# Reshaping a minibinder's sheet against a Prolixibacter barrel protein

The starting design is an 89-residue minibinder that lays a β-sheet against the stress responsive alpha/beta barrel protein from Prolixibacter. All structures and binding changes described here are computed predictions, not measurements.

Target sequence: MINHTVLFKMKDFDSSSAKKEAIEKLTAALLNLKNEISELKHIEVNQHYTLDAPSFDICLVTHFENIDDLDVYRVHPEHLKVIDLVKELTTERAAVDFNF

Starting binder sequence: HGMRRLRLLQAFRYDRDDYVQLAALLEDEDGTKIAAAAQFPRSADPSMSVRIIDDDPDSDFVTLEVTVRADGREFTKTVRSRRDDDAAV

Backbone model:
């Protein structure tokens, strides 16, 4: 199986409430991908934000049977919509892939 | 190879019924953010170390060696960290 893990740093927001809402919106959009993409076998969205720390706020963990299925996910129309949201709400991303 | 130093910025641990996942956010000497992760059977006290083993600037990936120590055992895995992250979601 393939583990595809992505760390996100949220943009600066005008308030802690606005940042929390943005994180919840992105989390819901990511979790919904499990409903739309059959190649996506497992999804976890882990929130680690602190309102006062310059840190990465979200860790996405996804599982795929193989690399071909990960490639289907990357170009899937529903995933492309989530990429647009990620670009709107986050400033930095870092990803790692490994077999398990 | 001229080894790049990695600075640990942030570490994450996710305990599940059957496994533990560790993730780390690292920074190289140029300020580039690098993700590393490992998934392994449940253990009480895991630790993770990360080493760059291939850093071809023409590649989309940095190849990392991730070593996990837990319960008196050592497990080593090669992982790929993507340089360009705008499509990585």

The binder's strands 1 and 2 cover a patch that includes target Leu7, His48 and Phe56, while strand 3 lies across the target's C-terminal strand. Binder strand 6 pairs with that same strand through backbone hydrogen bonds to target Ala95 and Asp97. The binder's last residue, Val89, reaches a helix around target His79.

Each mutant changes a binder residue in the reference, the best design so far, and is compared with that reference.

## The alanines of strand 3

The first mutant, Ala37Leu, enlarges a methyl group that rests against target Thr5 and Phe98. Following this change, predicted binding is greatly reduced. The mutant cannot be placed reliably on the target, which suggests that there is too little room here for leucine.

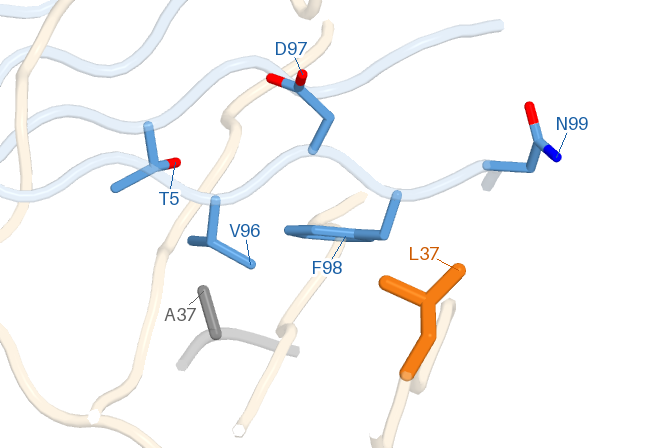
Ala37Leu is laid onto the reference pose near target Thr5 and Phe98, with the old side chain gray, the new one orange and target residues blue. Only one of the repeated predictions is pictured each time, with dashes for its possible hydrogen bonds; the description keeps to bonds found in a majority of the models.

Ala35Leu makes the same exchange at a residue touching target Ala94, Ala95 and Val96. As far as modelled binding goes, it is strongly detrimental. Leucine keeps those neighbours and adds target Thr5 and Leu7, but strand 1 rearranges its contacts: binder Tyr14 gains partners, while binder Gln10 leaves target Ser55 and Phe56 for Ala53. The added bulk probably shifts the sheet, so extra local contact comes at a cost elsewhere.

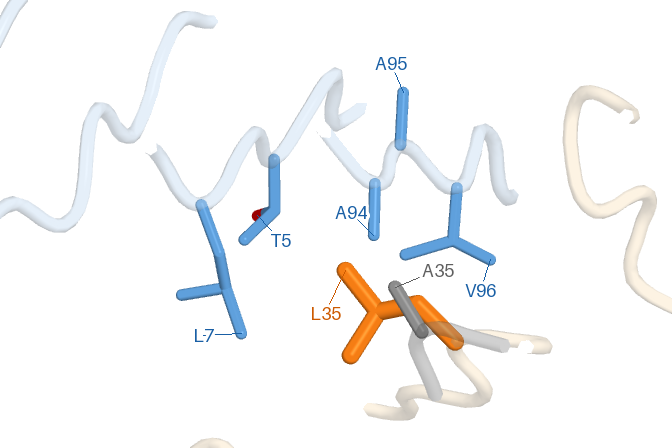
Ala35Leu is shown with target Thr5, Leu7, Ala94, Ala95 and Val96.

## Around target Leu7, His48 and Phe56

Phe12Leu replaces a ring that lies against target Leu7 and His48. It is predicted to render the binder far less sticky toward the target. No dependable binding arrangement emerges. Leucine is also hydrophobic, so the size and flat shape of the ring may be what matters.

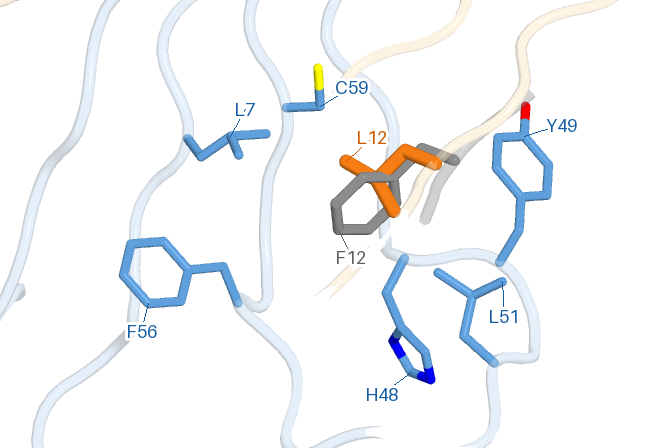
Phe12Leu is shown among target Leu7, His48, Phe56 and Cys59.

Gln10Leu alters a side chain that touches target Ser55 and Phe56 and hydrogen-bonds to the backbone of the latter. Following Gln10Leu, computed binding drops sharply. The binder's position becomes uncertain, plausibly because leucine has no polar group to make that bond.

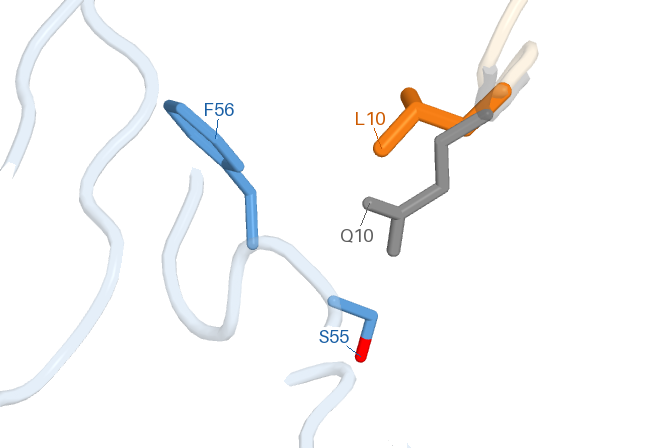
Gln10Leu is overlaid on the reference pose beside target Ser55 and Phe56.

Leu25Gln puts an amide where leucine meets target Leu7 and Phe56. For predicted binding, the change is highly detrimental. The complex no longer has a trustworthy geometry. A likely reason is that burying an amide against nonpolar side chains strips away its water without supplying new hydrogen bonds.

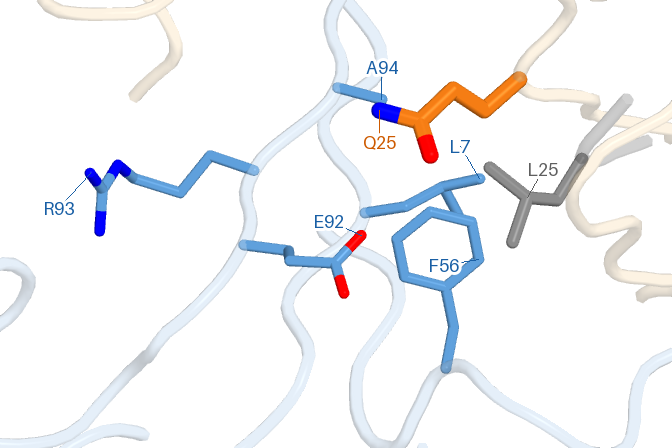
Leu25Gln is shown with target Leu7, Phe56 and Ala94.

Gln10Tyr offers an aromatic ring in place of the glutamine at target Ser55 and Phe56. The binder is expected to be much less sticky as a result. Its placement is unreliable, and although tyrosine can form hydrogen bonds, its rigid ring probably cannot put the hydroxyl where the amide sits.

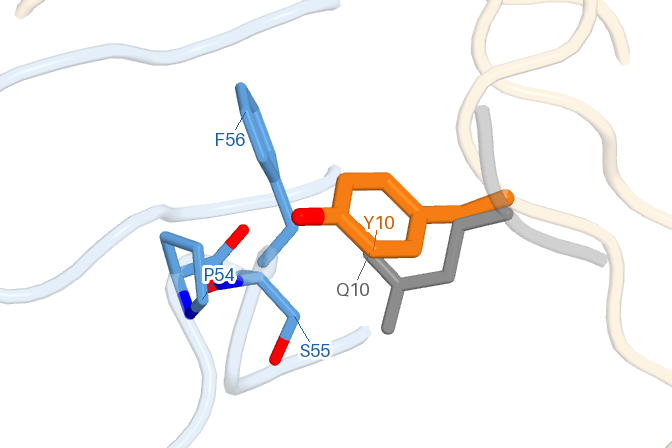
Gln10Tyr is laid onto the reference pose near target Pro54, Ser55 and Phe56.

Tyr14Ile removes a ring that contacts target Asn46, His48 and Cys59, with a hydrogen bond to the histidine. Following this change, modelled binding is reduced. Isoleucine only grazes target Glu44, Asn46, Cys59 and Val61. Binder Phe12 picks up target Phe56 and Cys59, but this apparently does not make up for tyrosine's reach and hydrogen bond.

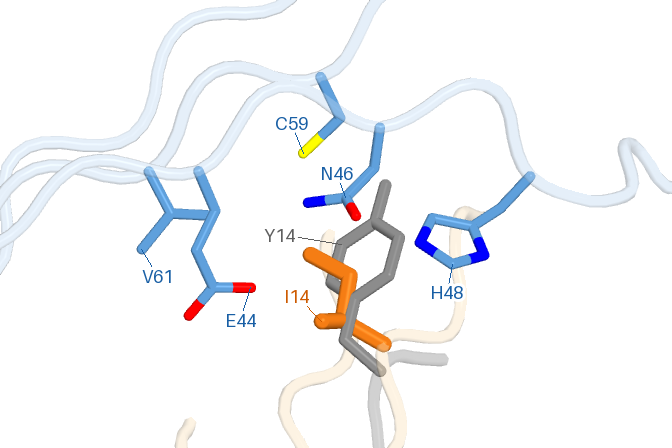
Tyr14Ile is shown with target Glu44, Asn46, His48, Cys59 and Val61.

## Beside target Ala95 and Val96

Ser81Met replaces a small residue that hydrogen-bonds to the backbone of target Ala95. As far as computed binding goes, it is very detrimental. No clear binding mode is found. Methionine lacks the hydroxyl and may also crowd the paired strands.

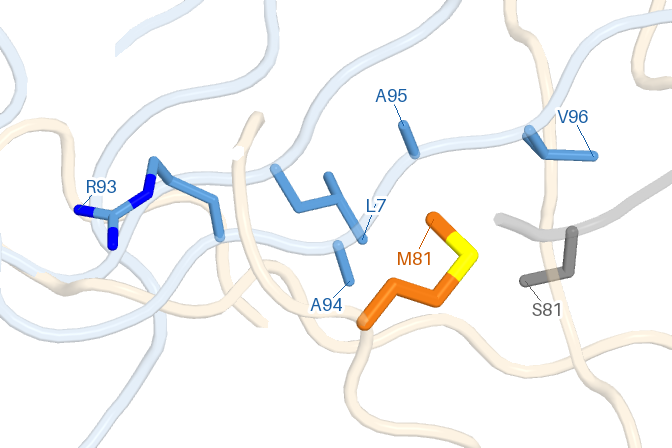
Ser81Met is overlaid on the reference pose near target Leu7, Ala94, Ala95 and Val96.

Ala36Glu changes a residue that only brushes target Val96. It renders the binder far less sticky in the prediction, with no credible placement on the target. Alanine's faint contact does not explain so large an effect.

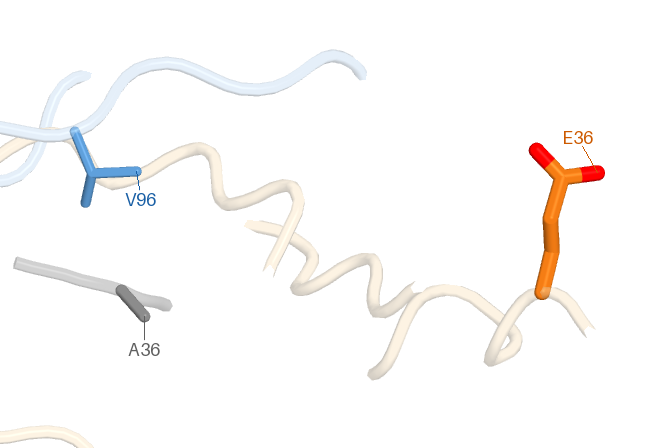
Ala36Glu is laid onto the reference pose beside target Val96.

## Along strand 1

Gln10Gly deletes the side chain that meets target Ser55 and Phe56. Following the deletion, predicted binding is greatly reduced. The docking is again uncertain. Because glycine cannot crowd anything, glutamine seems to make a contribution of its own, though glycine may also loosen the strand.

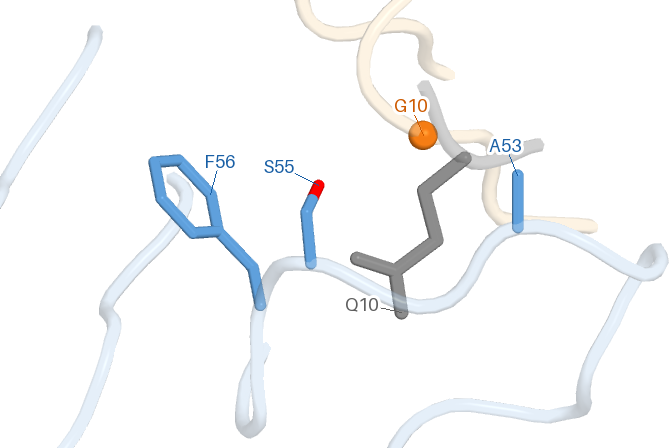
Gln10Gly is shown with target Ala53, Ser55 and Phe56.

Ala11Glu adds a negative charge at a position with no persistent target contact. For modelled binding, the change is beneficial, and this mutant becomes the reference. Glutamate has no lasting contact either, so the contacts do not explain the gain. An indirect effect on the binder's fold or surface charge is possible.

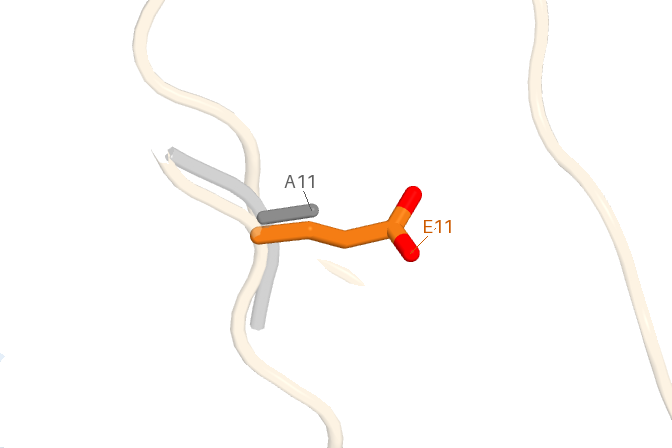
Ala11Glu is shown with no target residue close enough to be drawn.

With Glu11 now carried forward, Gln10Met swaps the amide bonded to the backbone of target Phe56 for a flexible, nonpolar chain of similar length. It is computed to make the binder much less sticky. Methionine lies against target Ala53, Ser55 and Phe56 without making the hydrogen bond, and binder Lys77 loses touch with target Phe98. Filling the space at position 10 thus appears insufficient without the amide.

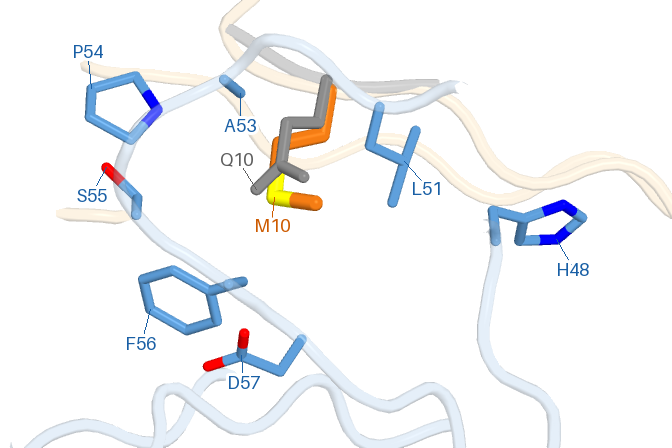
Gln10Met is shown with nearby target residues, including Ala53, Ser55 and Phe56.

## The target's C-terminal strand and Phe56 loop

Lys77Leu changes a residue that leans on target Phe98 and hydrogen-bonds to the backbone of target Asn99. Following Lys77Leu, predicted binding is reduced. Leucine makes no sustained contact with the target, presumably because it lacks lysine's length and terminal amine.

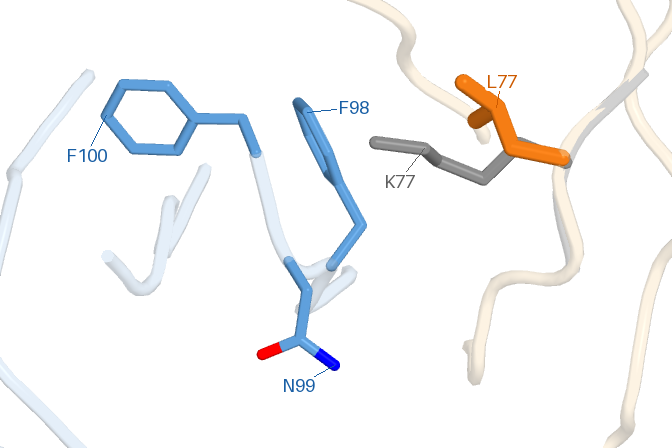
Lys77Leu is shown beside target Phe98, Asn99 and Phe100.

Ser81Met returns, now in the Glu11 reference, again removing the hydroxyl bonded to target Ala95. In terms of expected binding, it is strongly detrimental. Methionine only skims target Ala95 and Val96, and the contact between binder Lys77 and target Phe98 disappears. The results in both backgrounds point to a need for a small hydrogen-bonding side chain.

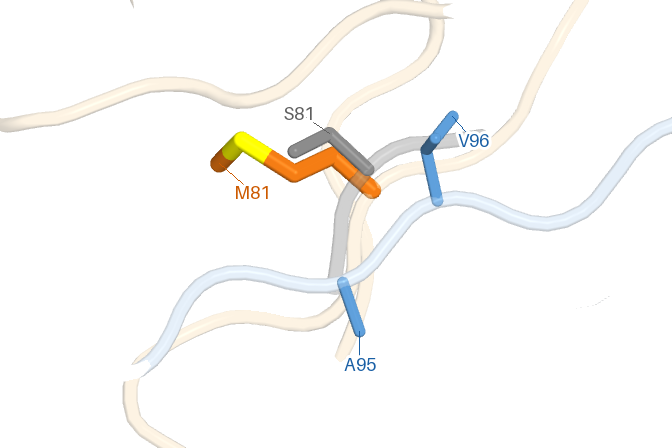
Ser81Met is shown with target Ala95 and Val96.

Arg82Val replaces a residue that touches target Ala95, shares a backbone hydrogen bond with it and sits near the like charge of target Arg74. The change leaves the binder about as sticky as before in the prediction, and it is not kept. Valine preserves both interactions with target Ala95, while binder Lys77 again loses target Phe98. The tolerance probably arises because the hydrogen bond at position 82 belongs to the backbone.

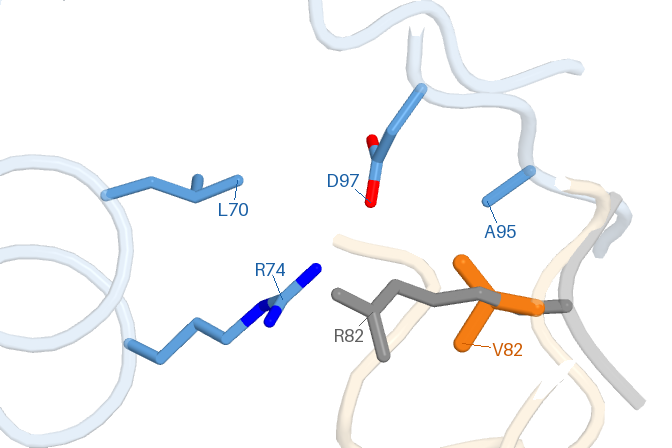
Arg82Val is shown with target Leu70, Arg74, Ala95 and Asp97.

Gln39Thr shortens a side chain that hydrogen-bonds to target Asn3 and rests against target Phe98 and Phe100. Following this change, computed binding is reduced. Of those partners threonine retains only Phe98, with which binder Lys77 loses contact. A small polar residue may cover the aromatic patch too poorly.

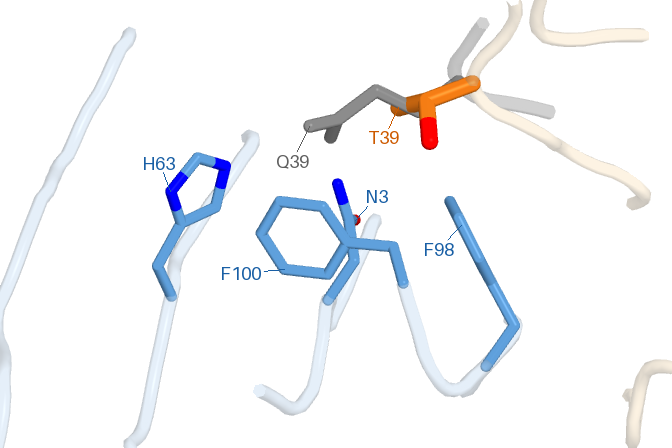
Gln39Thr is shown with target Asn3, His63, Phe98 and Phe100.

Gln10Val puts a short, branched residue in place of the glutamine at target Ser55 and Phe56. As far as predicted binding goes, it is severely detrimental. The binder has no well-defined position on the target. Valine generally suits β-strands, so the missing amide is again the likely cause.

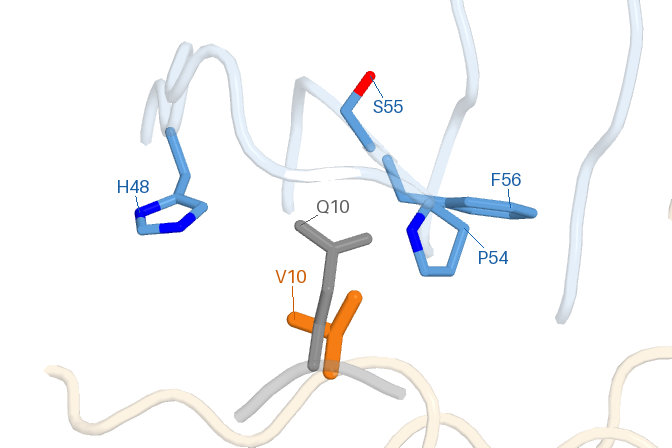
Gln10Val is overlaid on the reference pose near target His48, Pro54, Ser55 and Phe56.

Gln39Ile substitutes a branched hydrocarbon for the glutamine that meets target Asn3, Phe98 and Phe100. It is predicted to render the binder stickier, and it joins Ala11Glu in the new reference. Isoleucine gives up the hydrogen bond but stays against both phenylalanines. Threonine is similarly branched and also loses that bond, so the comparison suggests that nonpolar coverage of the rings is what counts.

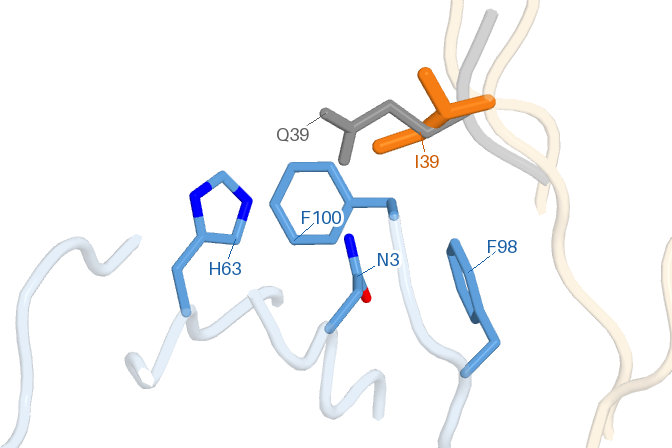
Gln39Ile is shown with target Asn3, His63, Phe98 and Phe100.

Arg82Tyr removes the positive charge near target Arg74, at the position whose backbone pairs with target Ala95. Following Arg82Tyr, modelled binding is essentially unaltered, and the reference keeps arginine. Tyrosine retains the backbone bond, hydrogen-bonds to target Arg74 and Asp97, and lies against target Ala95 and Asp97. These new interactions may do little more than replace those with water.

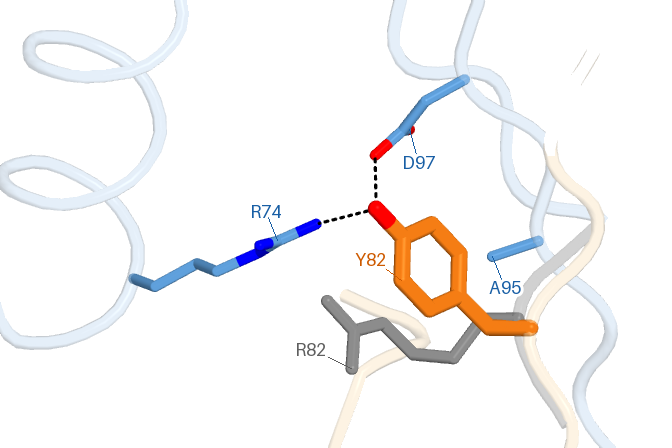
Arg82Tyr is shown with target Arg74, Ala95 and Asp97.

## The whole interface

The best design is Ala11Glu+Gln39Ile. It is predicted to bind far better than the starting design, and its interface is modelled with confidence.

Final binder sequence: HGMRRLRLLQEFRYDRDDYVQLAALLEDEDGTKIAAAAIFPRSADPSMSVRIIDDDPDSDFVTLEVTVRADGREFTKTVRSRRDDDAAV

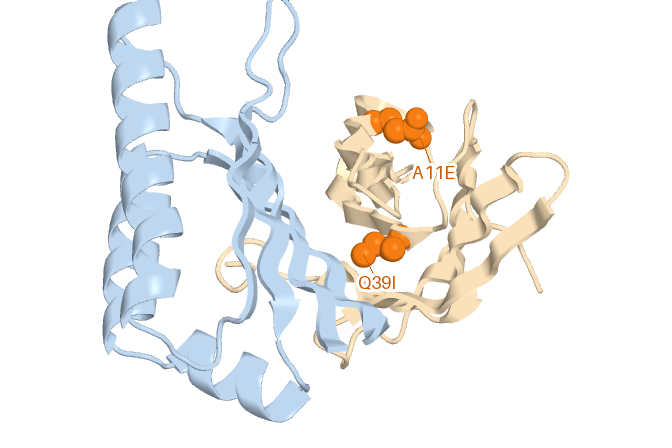
The final complex is shown with the target pale blue, the binder pale orange and the changed side chains, Glu11 and Ile39, as orange spheres.

Around target Leu7, His48 and Phe56, the predictions favor a binder with glutamine at position 10, aromatic rings at 12 and 14, and a nonpolar side chain at 25. Along the target's C-terminal strand, they favor alanines at binder positions 35 to 37, a small hydrogen-bonding serine at 81, a long lysine at 77 and a hydrophobic isoleucine at 39 against target Phe98 and Phe100. Binder position 82 pairs through its backbone and accepts arginine, valine or tyrosine. Glutamate is preferred to alanine at binder position 11, despite having no lasting target contact.

The changes to avoid, according to these predictions, are adding bulk in the middle of strand 3, shrinking the rings of strand 1, making position 25 polar, and giving up the side-chain hydrogen bonds that positions 10, 77 and 81 make to the target's backbone.